# Swapping residues in a nanobody against a Kribbella glycosyl transferase family protein

The target is the glycosyl transferase family 28 C-terminal domain-containing protein from Kribbella.

Target sequence: MNEWDVLVILGTDHHRFDRLVGWVDDFLELPGNEARTALVQLGSTTAPRRAQGVGIVAYDELQALMRRSTAVVTHGGPATMLEVRKQGRKPVVVPRDPLLNEHVDQHQQEFSRRMGAMGLVTLCEDRATFLAAVSAVLADPAAHTVSAEENHRDSLQLMAAVDVTGRIIDGLAVQHARRRLRTP

Starting nanobody sequence: EVQLVESGGGLVQPGGSLRLSCAASGRISSIGAEAWYRQAPGKGRELVAGITKDGRTDYADSVKGRFTISRDNAKNTLYLQMNSLRPEDTAVYYCAATIYGSRNDNVFRAKFMNYWGQGTLVTVSS

All structures and binding effects described here are computed predictions, not laboratory measurements.

## Trial 1: Gly101Ser

Assume Gly101Ser is introduced into the nanobody's CDR3 loop, numbering each chain sequentially as shown. Is binding predicted to drop?

Prediction: No, it is predicted to rise sharply.

Both residues make a backbone-to-backbone hydrogen bond with Gly53, in a target strand. Nearby, binder Ser102 now rests against target Gln52, while binder Asn104 gains contact with target Arg50 and loses a hydrogen bond to the backbone of target Arg49. Serine is less flexible than glycine and may steady the loop, though the contacts alone don't explain so large a gain. This variant becomes the working design.

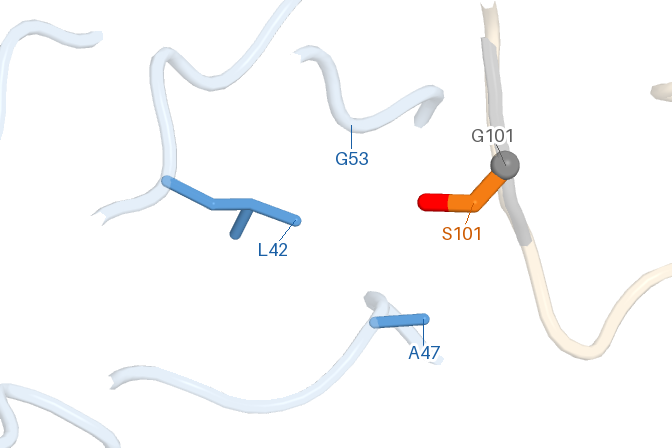
Gly101Ser, with the old residue in gray, the new one in orange, and target Leu42, Ala47 and Gly53 in blue. In every panel, a dashed line is a polar contact in that particular model; the text goes by what most predictions agree on, which may be fewer bonds.

## Trial 2: Ser101Asn

Is the Ser101Asn variant worse at binding than the working design?

Prediction: Yes, it is predicted to be worse.

Asparagine keeps the backbone bond to target Gly53 and also presses against that residue. Elsewhere, binder Arg103 and Asn104 gain contacts, but binder Phe112 parts from target Thr37. The polar amide may suit this spot poorly, although these mixed changes offer no clear cause. Ser101 stays.

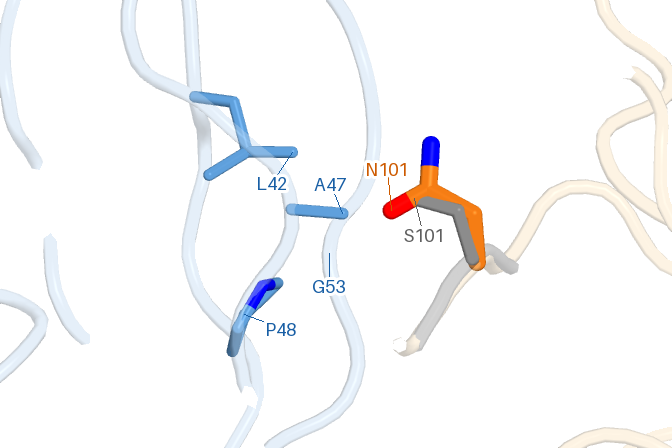
Ser101Asn beside target Leu42, Ala47, Pro48 and Gly53.

## Trial 3: Arg103Asp

How would you describe the impact of Arg103Asp on binding?

Prediction: Strongly negative, most likely.

Binder Arg103 grips a target loop, hydrogen bonding to the backbone of Ala47, pairing backbones with Pro48 and lying against Arg49 despite their shared positive charge. With aspartate, the nanobody cannot be placed reliably. An acid looks attractive beside target Arg49, but arginine's reach and hydrogen bond donors probably matter more. Arg103 is kept.

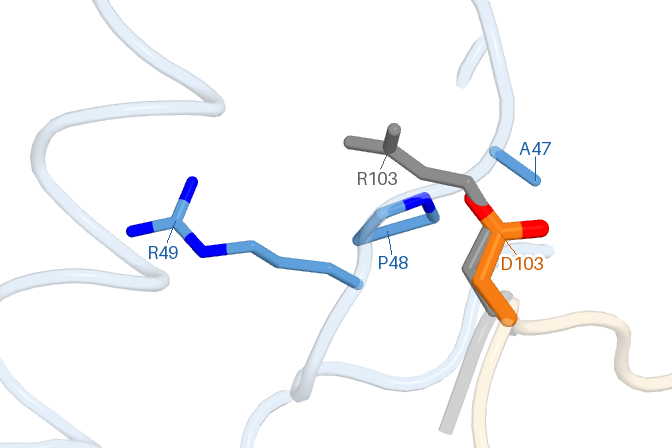
Arg103Asp with target Ala47, Pro48 and Arg49.

## Trial 4: Asn104Trp

Suppose Asn104Trp is introduced. Is binding predicted to drop?

Prediction: Yes, it is predicted to drop steeply.

In the working design, binder Asn104 pairs its backbone with that of target Arg49 and leans on target Arg50. The variant has no dependable modelled complex, so its contacts are unknown. The bulky indole may be hard to accommodate along this target loop, and the swap is dropped.

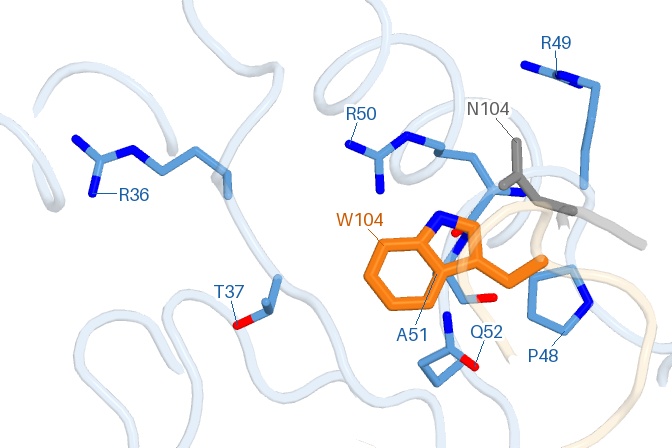
Asn104Trp laid onto the earlier design's pose, near target residues including Arg49, Arg50 and Gln52.

## Trial 5: Phe112Met

Does the Phe112Met variant bind less well than the working design?

Prediction: Yes, it is expected to be far worse.

Phe112, later in the binder's CDR3, sits against target Trp4, Thr37 and Gln52. Methionine retains only Gln52. Binder Asn104 also trades its contact with target Arg50 for a hydrogen bond to the Arg49 backbone. Hydrophobicity alone seems insufficient at 112, where a flat ring may cover the surface better than a flexible chain. Phe112 stays.

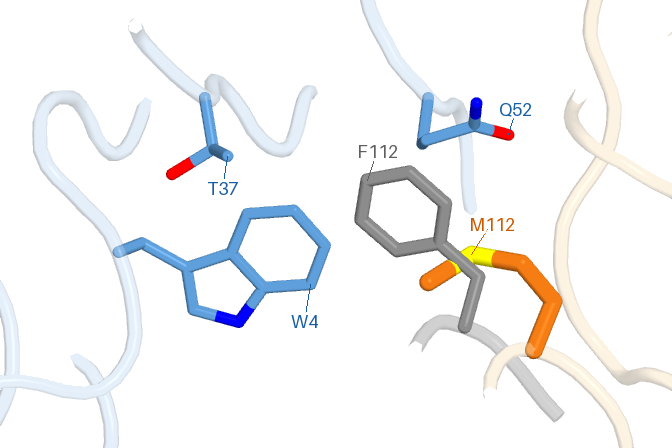
Phe112Met next to target Trp4, Thr37 and Gln52.

## Trial 6: Phe112Val

What impact would you expect Phe112Val to have on binding?

Prediction: Very negative, most likely.

Where phenylalanine spans target Trp4, Thr37 and Gln52, valine leaves the nanobody without a convincing placement. Its short, branched side chain probably cannot bridge that patch. As with methionine, the result points to a need for the ring, which the working design retains.

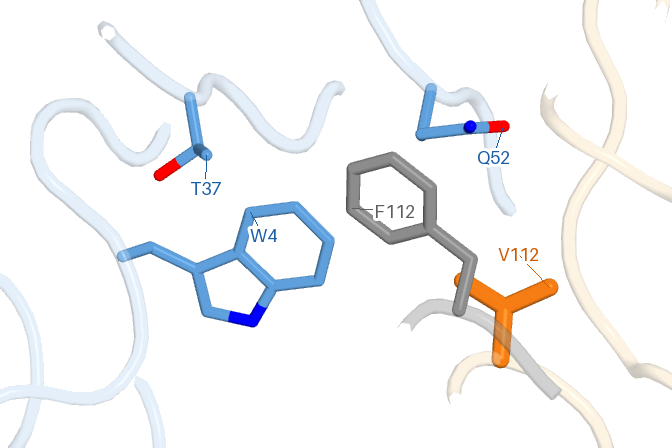
Phe112Val with target Trp4, Thr37 and Gln52.

## Trial 7: Ser101Phe and Asn106Arg

Assume Ser101Phe and Asn106Arg are introduced together. Is binding predicted to drop?

Prediction: No, it is predicted to rise.

Binder Phe101 preserves the backbone bond to target Gly53 and settles against target Leu42, Ala47, Gly53 and Val54, a largely nonpolar patch that should suit a phenyl ring.

Binder Asn106 only grazes target Arg50 and Gln52. The longer arginine hydrogen bonds to the backbone of target Glu34 and lies along Arg50, although this brings like charges close. Either swap or both could account for the gain, and both enter the working design.

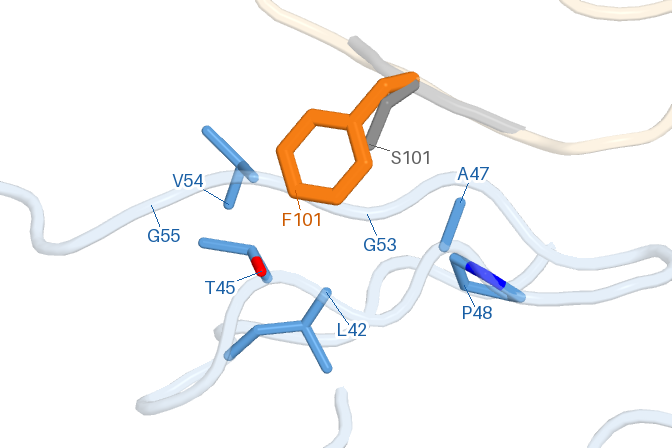
Ser101Phe among target residues including Leu42, Ala47, Gly53 and Val54.

## Trial 8: Ser102Glu and Arg106Gln

Is the variant with Ser102Glu and Arg106Gln worse at binding than the working design?

Prediction: Yes, it is predicted to be much worse.

Binder Ser102 hydrogen bonds to the backbones of target Pro48 and Ala51 and touches Gln52, while binder Arg106 engages target Glu34 and Arg50. No trustworthy complex emerges after the swaps. Glutamate is larger than serine and lacks its hydroxyl donor, and glutamine has less reach than arginine, but their effects cannot be separated here. Neither is kept.

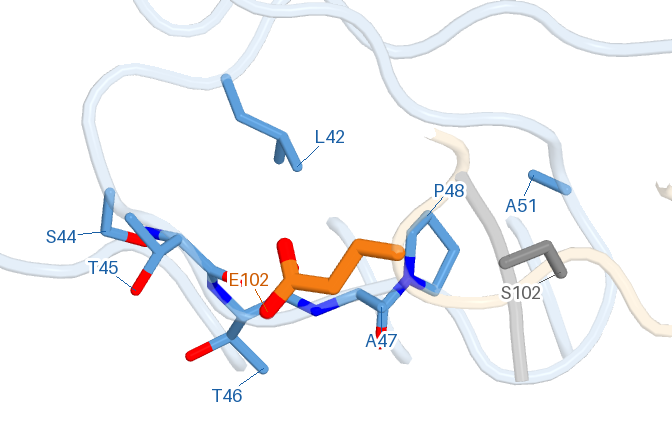
Ser102Glu overlaid on the earlier design's pose, with target residues including Ala47, Pro48 and Ala51.

## Trial 9: Ser102Leu

How would you describe the effect of Ser102Leu on binding?

Prediction: Severely negative, most likely.

The nanobody's position on the target again becomes uncertain, this time from a single swap. Leucine's side chain cannot reproduce serine's hydrogen bonds to target Pro48 and Ala51, and it may crowd that loop. The position appears to need something small and polar, so Ser102 remains.

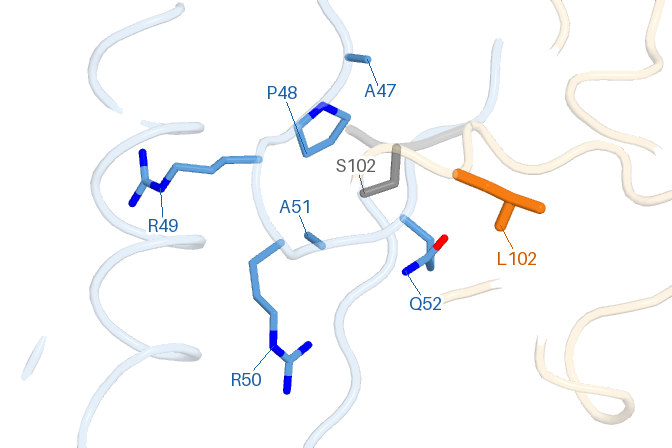
Ser102Leu laid onto the earlier design's pose, beside target Ala47 through Gln52.

## Trial 10: Asn104Tyr

If Asn104Tyr is introduced, is binding predicted to drop?

Prediction: Yes, a large drop is predicted.

In the current working design, binder Asn104 only brushes target Pro48, Arg49 and Arg50. Tyrosine makes a backbone-to-backbone bond with Arg49 and lies against both arginines, but binder Ser102 loses contact with target Gln52. The ring may gain its contacts by disturbing the rest of CDR3, though the size of the penalty is unexplained. The swap is set aside.

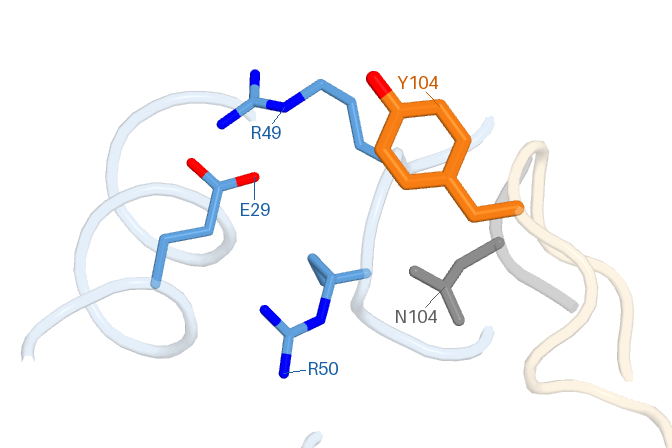
Asn104Tyr near target Glu29, Arg49 and Arg50.

## Trial 11: Arg106Asn and Phe112Asn

Does the variant with Arg106Asn and Phe112Asn bind less well than the working design?

Prediction: Yes, it is expected to be far worse.

Binder Asn106 holds no lasting contact, giving up arginine's interactions with target Glu34 and Arg50. Binder Asn112 loses target Trp4 and Thr37 and scarcely reaches Gln52. New hydrogen bonds from binder Asn104 to the backbones of target Arg49 and Arg50 apparently cannot compensate. Both swaps may contribute, and neither is carried forward.

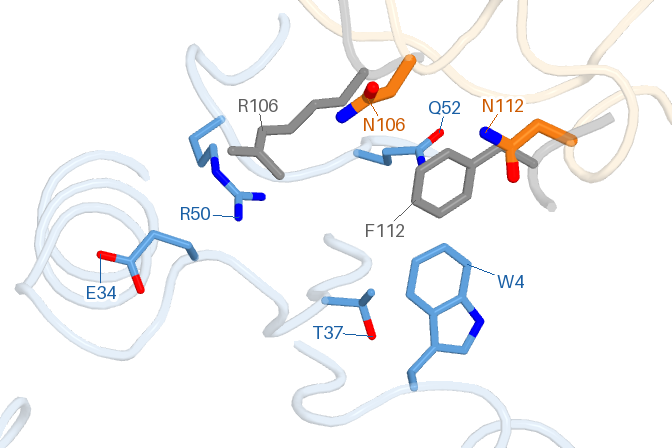
Arg106Asn and Phe112Asn with target Trp4, Glu34, Thr37, Arg50 and Gln52.

## Trial 12: Asn104Trp

With Phe101 and Arg106 now in the binder, how would you describe the impact of Asn104Trp?

Prediction: Negative, most likely.

Tryptophan replaces asparagine's glancing contacts with a backbone bond to target Arg49 and packing against target Arg50. Meanwhile, binder Arg106 loses its hold on target Glu34 and Arg50, suggesting that the two large binder side chains compete for room. The working design is unchanged.

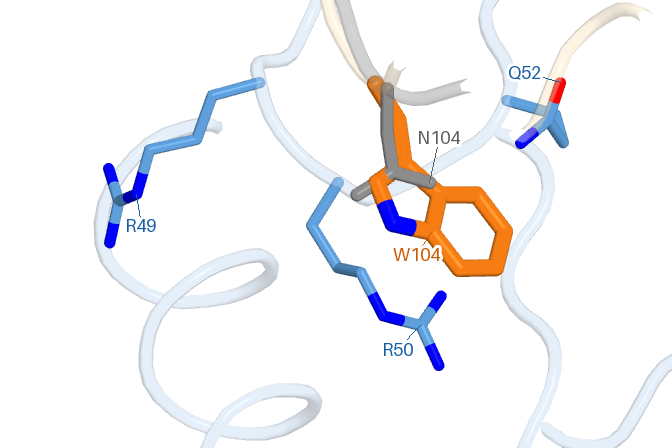
Asn104Trp beside target Arg49, Arg50 and Gln52.

## Trial 13: Tyr100Ser

Assume Tyr100Ser is introduced. Is binding predicted to fall?

Prediction: Yes, it is predicted to fall a long way.

Binder Tyr100 nestles against target Trp4, Leu39, Gln52 and Val54, whereas serine merely skims Gln52 and Gly53. Binder Asn104 picks up hydrogen bonds to the backbones of target Arg49 and Arg50, but uncovering a mostly hydrophobic patch probably costs much more. Tyr100 stays.

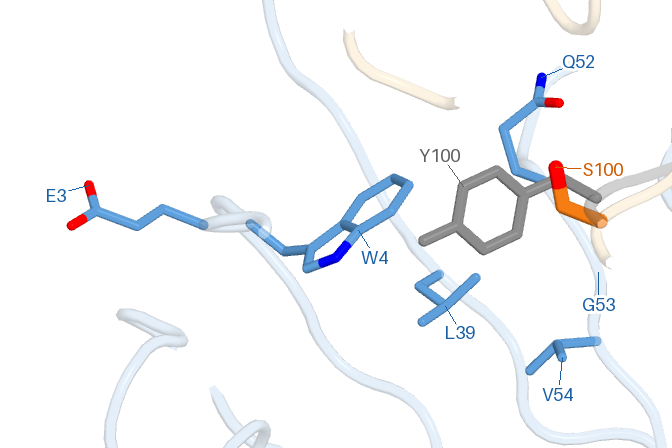
Tyr100Ser with target residues including Trp4, Leu39, Gln52 and Val54.

## Trial 14: Arg103Tyr

Is the Arg103Tyr variant a poorer binder than the working design?

Prediction: Yes, it is predicted to be much poorer.

Binder Arg103 hydrogen bonds with the backbones of target Ala47 and Pro48 and rests on Pro48 and Arg49. With tyrosine, no reliable binding arrangement is found. Like aspartate, it removes the positive charge beside target Arg49 yet fares badly, suggesting that arginine's long, flexible, hydrogen-donating side chain is worth any repulsion. Arg103 is retained.

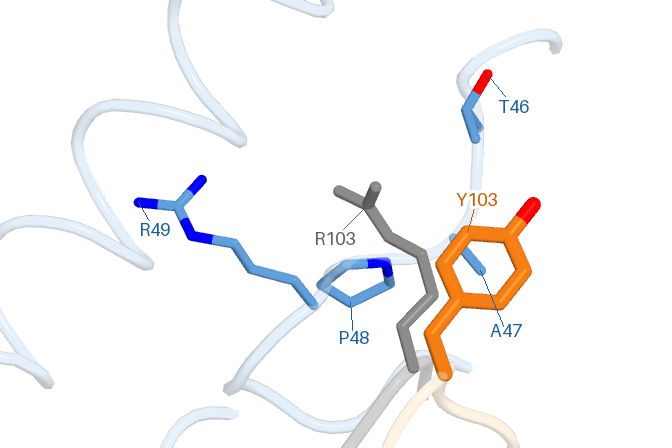
Arg103Tyr next to target Thr46, Ala47, Pro48 and Arg49.

## Trial 15: Asn104Ser

How would you describe the impact of Asn104Ser on binding?

Prediction: Positive, most likely.

Where asparagine sits loosely, serine pairs its backbone with target Arg49 and tucks against target Arg50. Tyrosine and tryptophan make these contacts too, but each costs a neighboring binder residue some of its own. Serine is plausibly small enough to let the backbones meet without that disruption, and it joins the working design.

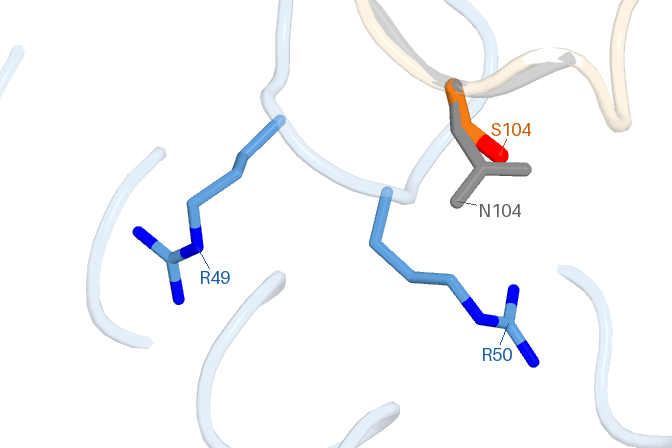
Asn104Ser with target Arg49 and Arg50.

## The final design: Gly101Phe, Asn104Ser and Asn106Arg

The best design in the series carries these three CDR3 swaps, reaching Phe101 by way of serine. It is predicted to bind far better than the start, and its interface is modelled with confidence.

Final sequence: EVQLVESGGGLVQPGGSLRLSCAASGRISSIGAEAWYRQAPGKGRELVAGITKDGRTDYADSVKGRFTISRDNAKNTLYLQMNSLRPEDTAVYYCAATIYFSRSDRVFRAKFMNYWGQGTLVTVSS

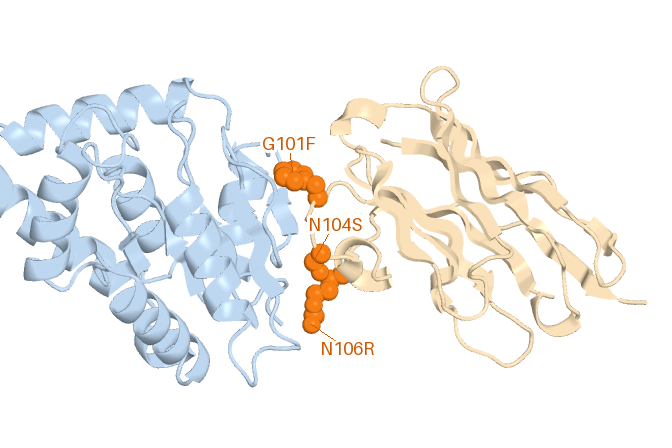
The final complex, with the target in pale blue, the binder in pale orange and the side chains that differ from the start as orange spheres.

## What this target wants from a binder

The predictions favor a CDR3 that lays aromatic rings over the target's strands and nearby Trp4. Binder Tyr100 and Phe112 both meet target Trp4 and Gln52, while binder Ile99 adds nonpolar contact with target Val54. Binder Phe101 covers the patch around target Leu42 and bonds to the Gly53 backbone. Its predicted benefit is seen only together with binder Arg106, which reaches target Glu34.

Along the target loop from Ala47 to Ala51, the predictions favor hydrogen bonds to the backbone, made by a small serine at binder position 102, a long arginine at 103 and another compact serine at 104.

They argue against removing the binder's rings at 100 or 112, placing asparagine at 101, adding bulk at 102 or 104, and replacing Arg103 simply because a like charge sits nearby.